Interviewer: The target is a secreted bacterial protein, and the starting design is an 87-residue minibinder. How does it sit?

Target sequence: MKHTALIALTLGLLAPLAAHAAQDLPTLYQAFEEAGNSTLSMEELNQTVTFTAVALGVSSNMAGEPLIEAGDDQGNVLARLTSDDEQQAAKLGALEEGAVFTASCTLQFSSGTDYLSFGDCTIK

Starting design: DDEDEEADSTFAATLRHFLNNRHDPEAAALAAVLAAIARRAERRGRRRARYRFLQFLVNMSPADRRRFLPPPAQRLLHRYQRRHHQQ

Backbone model:
Amino acid sequence: MKHTALIALTLGLLAPLAAHAAQDLPTLYQAFEEAGNSTLSMEELNQTVTFTAVALGVSSNMAGEPLIEAGDDQGNVLARLTSDDEQQAAKLGALEEGAVFTASCTLQFSSGTDYLSFGDCTIK
Amino acid sequence: DDEDEEADSTFAATLRHFLNNRHDPEAAALAAVLAAIARRAERRGRRRARYRFLQFLVNMSPADRRRFLPPPAQRLLHRYQRRHHQQ
């Protein structure tokens, strides 16, 4: 029993590292689709989410701020990312098309869109 | 200016409306979204809060707008969309 407890403790230390692994954006988008293209019932709504994604281009939102389209490796746009922080907005705008990146963002409310909306993004 | 005051007043009224209906879990979730925007306004300023409120309205489906939004919010969104369509 003593060696079994020590083995479990060692495996437990590895588990926290796995629990910190970022989700991928397509998995989040699938949950959105299953919810009927609405974030209203998603537990992630208004929470910080860490995810990996592919950068697919830069545009501007209604306020003229950089808006980064992000998606999967097939070129499907799944989300739009923004940040109010100048340094993070510059990092988002500097992503090359096709680059794989990790970000932590707040999931915003949307319903009836074919993309997720994220704010307060920080590039990891 | 008058448009900014209207947007600020409409934001507050919309948040109050959702809070008054928080027995509905979906209205409670919408209240939490607007409350988070309001808390950020204390740090990031009223102009960004007005933009985030308009973004919230634009990102709501027509069906959800009819179901959840009080009339002032629907009118604000309609004027915003008409103005941008004409530009």

Designer: Mostly through helices 2 and 3. Binder L30, V33, F56, M60 and F68 cover a hydrophobic patch made of target L40, L45 and F109. Several binder arginines face target E65, D84 and D120, binder Y51 and Y80 lie against target M62, and binder residues around position 61 hydrogen-bond to target S111. Every structure and effect here comes from computational prediction, with nothing measured in a lab.

Interviewer: Binder F68, in helix 4, rests against target L40. What does F68R do?

Designer: It is expected to reduce affinity. The arginine only grazes target L40 and S111. Contacts shift elsewhere too, with binder R52 gaining a salt bridge to target D120 and binder V33 leaving target L45. A charged side chain is probably a poor cover for leucine. The starting design remains the working design.

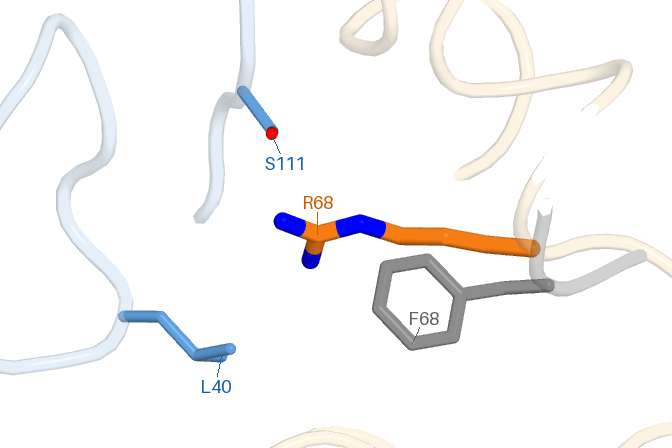
F68R near target L40 and S111, with the old binder laid onto the new pose, the old side chain gray, the new one orange and target residues blue. Here and below, any dashes link polar atoms that lie close in one sampled model; the text goes by what most predictions agree on, which may be fewer bonds.

Interviewer: Binder S61 sits in a loop, touching target S111 and hydrogen-bonding with it, including backbone to backbone. What about S61I?

Designer: That is expected to reduce affinity sharply. The mutant has no reliable placement on the target, so there are no new contacts to read. My inference is that a bulky, branched side chain without a hydroxyl fits badly where two backbones come so close.

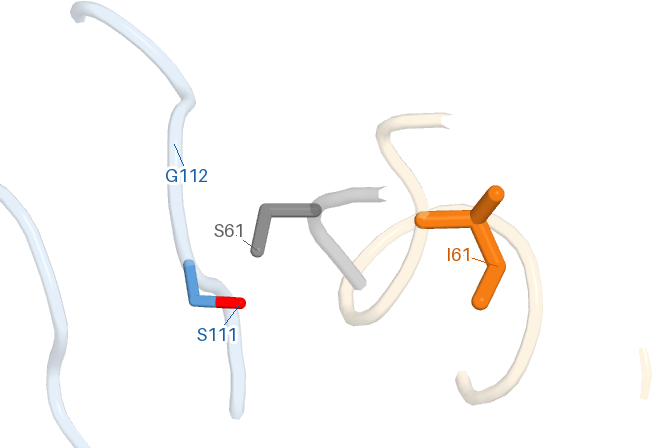
S61I beside target S111 and G112, with the mutant laid onto the earlier design's pose.

Interviewer: Take R40Q, Q55L and D64L together. Binder R40 forms salt bridges with target D84 and D120, Q55 brushes target M62 and Q108, and D64 hydrogen-bonds to target S111.

Designer: The combination is expected to reduce affinity greatly, and no convincing complex emerges. Leucine cannot make the hydrogen bond of binder D64, which might matter, but I can't separate the three mutations.

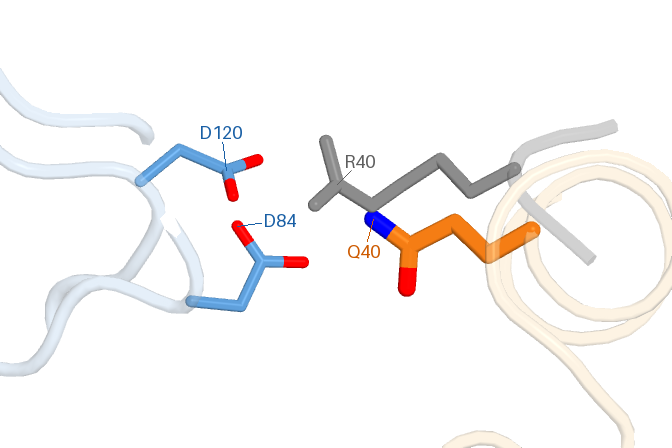
R40Q with target D84 and D120.

Interviewer: And R40N alone, at the helix 2 arginine that pairs with those two aspartates?

Designer: Affinity is expected to stay about the same. Asparagine hardly reaches either, so those salt bridges look dispensable here. That hints that the previous mutant's trouble lies in its other mutations, though glutamine alone is untested. The working design keeps R40.

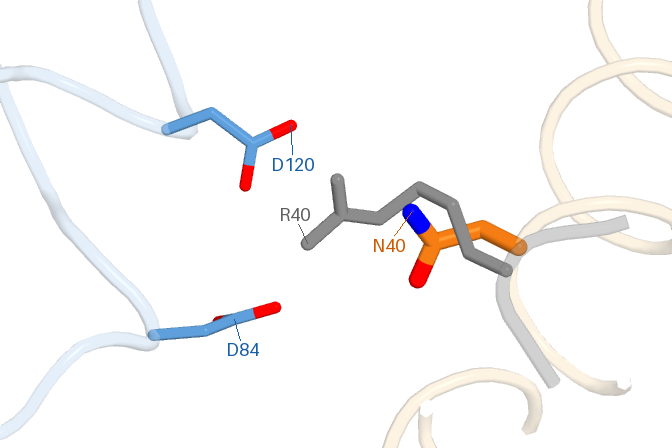
R40N with target D84 and D120.

Interviewer: Binder Y80, in helix 5, leans on target M62. How does Y80W fare?

Designer: It is expected to leave affinity essentially unchanged. Tryptophan lies against the same methionine, so either aromatic ring seems to serve. The tyrosine stays.

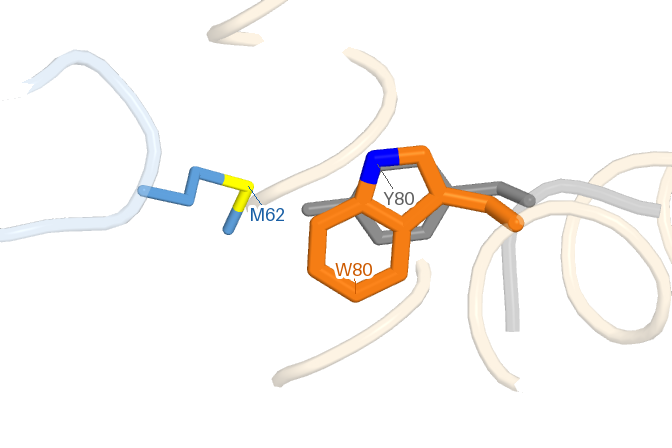
Y80W beside target M62.

Interviewer: Binder N59, in helix 3, contacts target S110 and shares a backbone hydrogen bond with S111. What happens with N59Q?

Designer: This mutation is expected to enhance affinity, and it enters the working design. Glutamine keeps both contacts and adds hydrogen bonds to target S117 and the backbone of F109. The extra methylene probably lets the amide reach partners that asparagine does not hold.

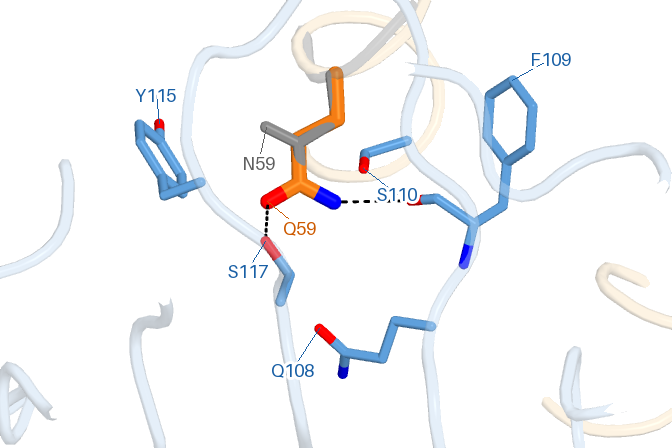
N59Q among target Q108, F109, S110, Y115 and S117.

Interviewer: What about A36K, R48K and S61Y? Binder A36 has no lasting target contact, R48 forms salt bridges with target E65 and D84, and S61 holds target S111.

Designer: Together they are expected to reduce affinity steeply, leaving no dependable pose. Given S61I, I suspect the large ring at binder position 61, but either lysine could contribute.

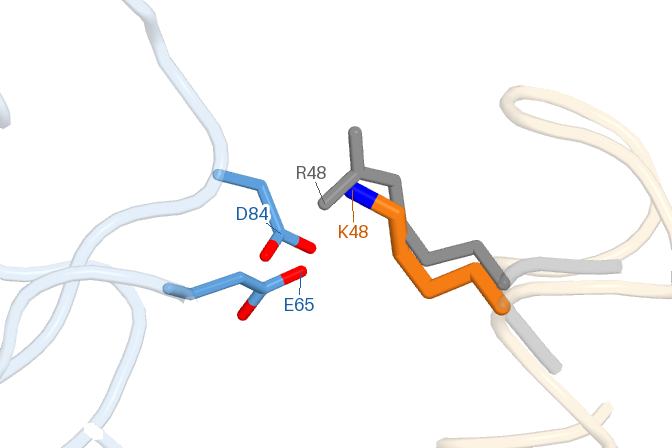
R48K near target E65 and D84, with the mutant laid onto the earlier design's pose.

Interviewer: Binder R44, in helix 2, touches target D84 and forms a salt bridge with it. And R44N?

Designer: No real change in affinity is expected. Asparagine hydrogen-bonds to the same aspartate, so a neutral polar contact apparently suffices. The working design retains R44.

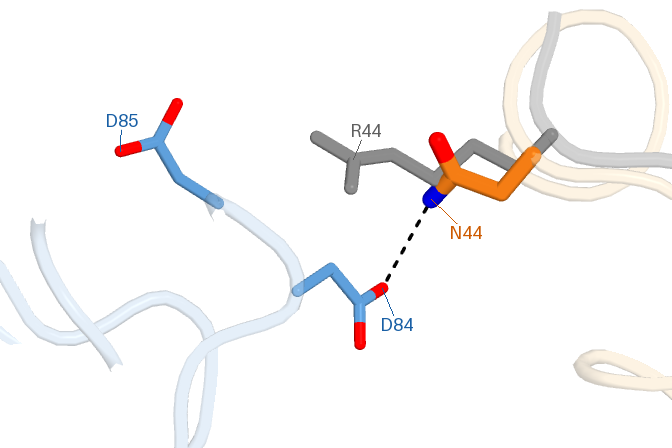
R44N with target D84 and D85.

Interviewer: Consider V33S, R48S and R52Y. Binder V33 sits against target L45 and F109, while R48 and R52 each pair with target E65 and D84.

Designer: This mutant is expected to enhance affinity, and all three mutations carry forward. Binder S33 hydrogen-bonds to target N46, as does the backbone of binder A29. Binder Y52 lies against target A63 and E65 and hydrogen-bonds to the glutamate, while S48 makes no persistent contact. Binder R43 picks up a salt bridge to target D84, and binder R40 loses its bridge to D120.

Perhaps the small serine lets helix 2 settle against the target strand carrying N46, while tyrosine offers both a packing surface and a hydroxyl. None of the three can take the credit alone.

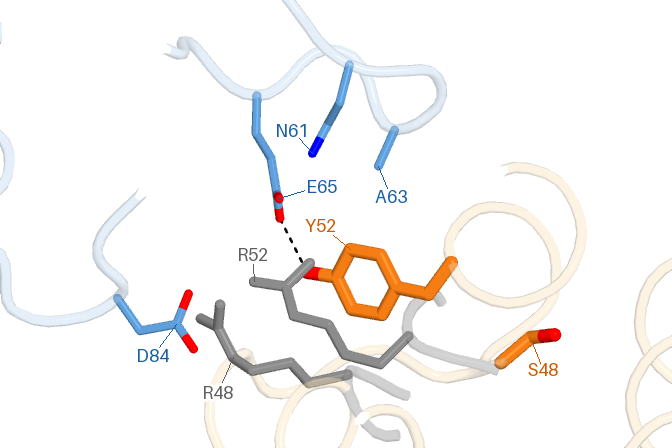
R52Y and R48S with target N61, A63, E65 and D84.

Interviewer: Binder A29 now has that backbone hydrogen bond to target N46. What does A29Y do?

Designer: It is expected to reduce affinity. The ring reaches target L40 and L45, but both hydrogen bonds to N46 disappear, from binder positions 29 and 33. The added bulk may hold the helix away from that asparagine.

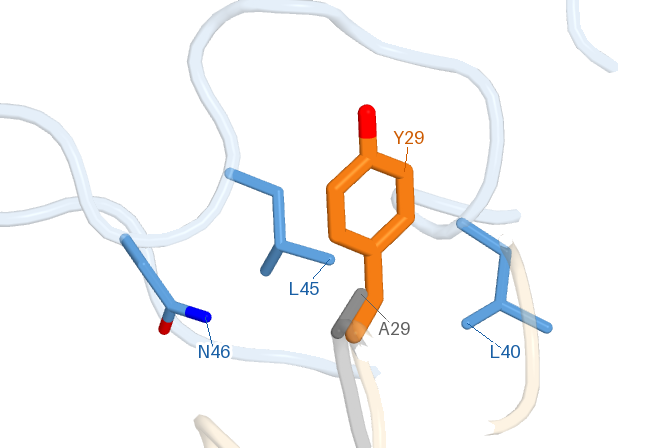
A29Y near target L40, L45 and N46.

Interviewer: And A29I, replacing the same alanine next to target N46?

Designer: That too is expected to reduce affinity. Isoleucine touches target L40, and binder R44 gains a hydrogen bond to the backbone of target D84, but position 29 again loses its bond to N46. Both larger residues apparently give up more than their hydrophobic contact returns, so alanine stays.

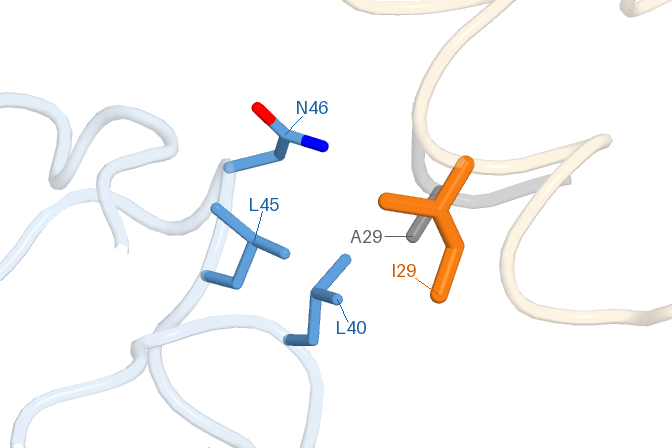
A29I near target L40, L45 and N46.

Interviewer: Binder S33 also hydrogen-bonds to target N46. What about S33L?

Designer: It is expected to reduce affinity by a large margin. Leucine meets target L45 and F109, as the original valine does, but neither it nor binder A29 bonds to N46. Binder R46 also stops packing against target E65. This position seems to prefer a small polar residue, despite its hydrophobic neighbours.

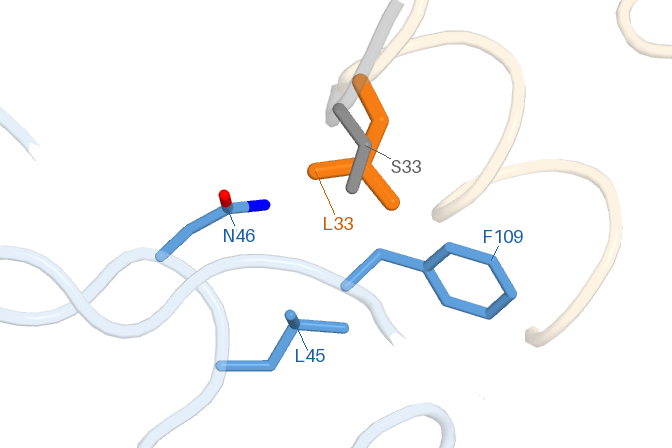
S33L among target L45, N46 and F109.

Interviewer: Take R40E, S61T and D64Y. Binder R40 now bridges to target E65 and D84, and binder S61 and D64 both bond to target S111.

Designer: They are expected to reduce affinity heavily, with no trustworthy pose. Glutamate would face acidic residues and could be repelled, but two partners of target S111 change as well, so the cause is unresolved.

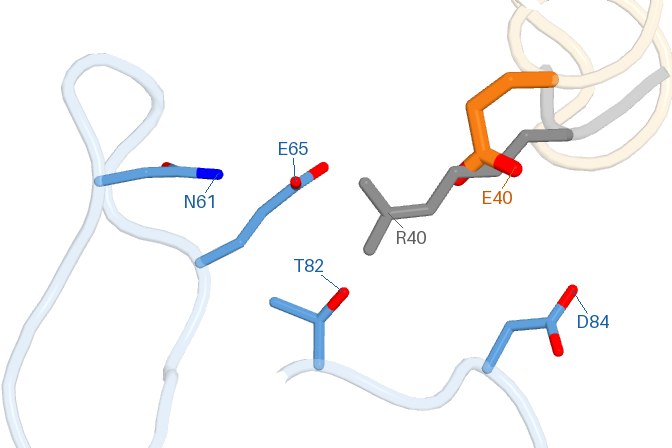
R40E with target N61, E65, T82 and D84.

Interviewer: Binder L30, in helix 2, contacts target L40 and F109. How about L30M?

Designer: The swap is expected to reduce affinity substantially. Methionine keeps target F109 but loses L40, and the bond from binder A29 to target N46 goes too. Leucine's branched shape probably spans both hydrophobic residues and steadies the helix in a way that flexible methionine does not.

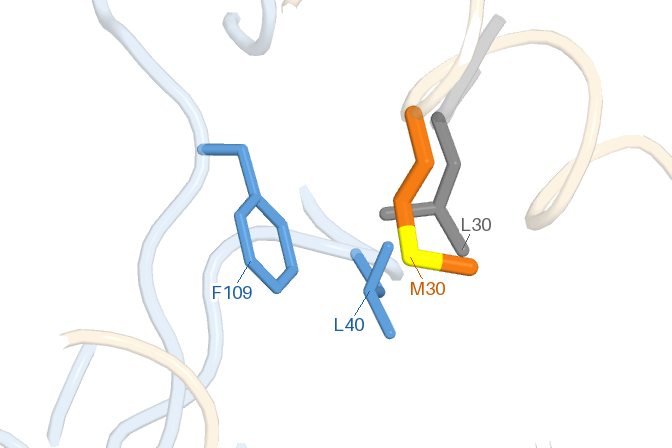
L30M with target L40 and F109.

Interviewer: What about R46N, S61T and D64S? Binder R46, in a loop, rests on target E65 and forms a salt bridge with it, while S61 and D64 engage target S111.

Designer: This set is expected to reduce affinity severely, and the binder finds no credible position. Even small polar replacements around target S111 may disturb its hydrogen bonds, although the lost arginine could also be responsible.

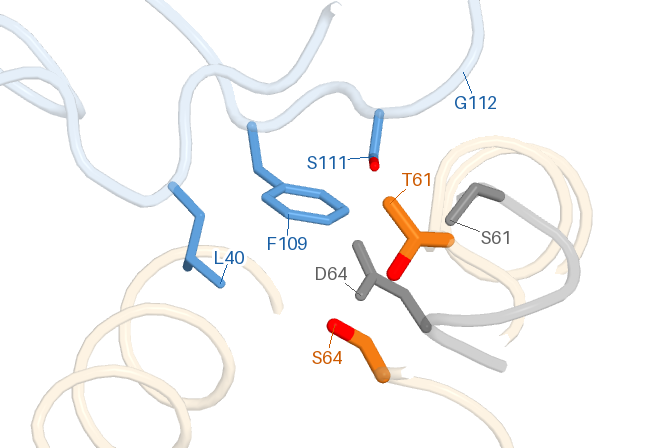
S61T and D64S with target L40, F109, S111 and G112.

Interviewer: And Y52L, F56L and V58K, all in helix 3? Binder Y52 contacts target A63 and E65, F56 meets target F109, and V58 touches target M62.

Designer: They are expected to reduce affinity drastically, and the pose becomes uncertain. Two aromatic rings go and a charge arrives at a hydrophobic contact. Any of these could hurt, and the mutant doesn't tell them apart.

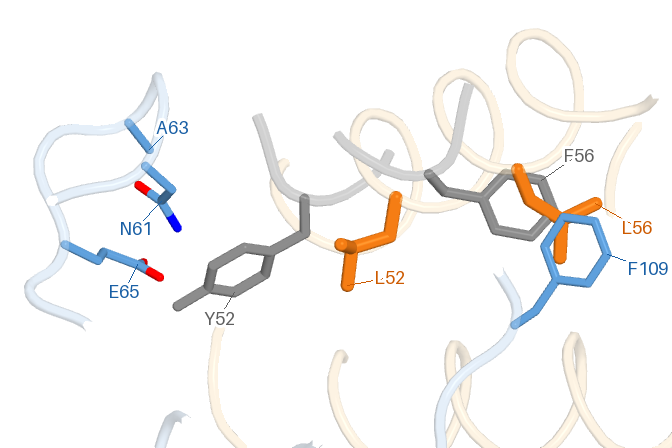
Y52L and F56L with target N61, A63, E65 and F109.

Interviewer: Which design comes out best?

Designer: The working design with V33S, R48S, R52Y and N59Q. Its modelled interface is confident, and together these mutations are expected to enhance affinity greatly over the start.

Final design: DDEDEEADSTFAATLRHFLNNRHDPEAAALAASLAAIARRAERRGRRSARYYFLQFLVQMSPADRRRFLPPPAQRLLHRYQRRHHQQ

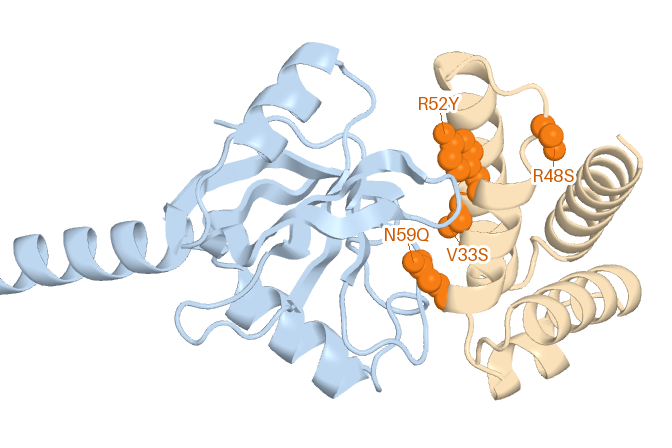
The whole final complex, with the target pale blue, the binder pale orange and side chains that differ from the start as orange spheres.

Interviewer: So what does this target want from a binder?

Designer: The predictions favor hydrophobic cover for target L40 and F109, with leucine at binder position 30 and phenylalanine at 68. They favor small residues facing target N46, alanine at 29 and serine at 33. Along the target's 109 to 111 loop, they favor glutamine at binder position 59 and serine at 61. Binder D64, Y52 and F56 look worth keeping, though they only ever change alongside other residues.

There is more freedom at binder position 80, where either tyrosine or tryptophan covers target M62, and by the acidic patch, where binder R40 or R44 can become asparagine, each tested singly before the R48S and R52Y mutations. The predictions argue against bulk at binder positions 29, 33 and 61, methionine at 30 and arginine at 68, and against trading the hydrogen bonds to target N46 for extra hydrophobic contact.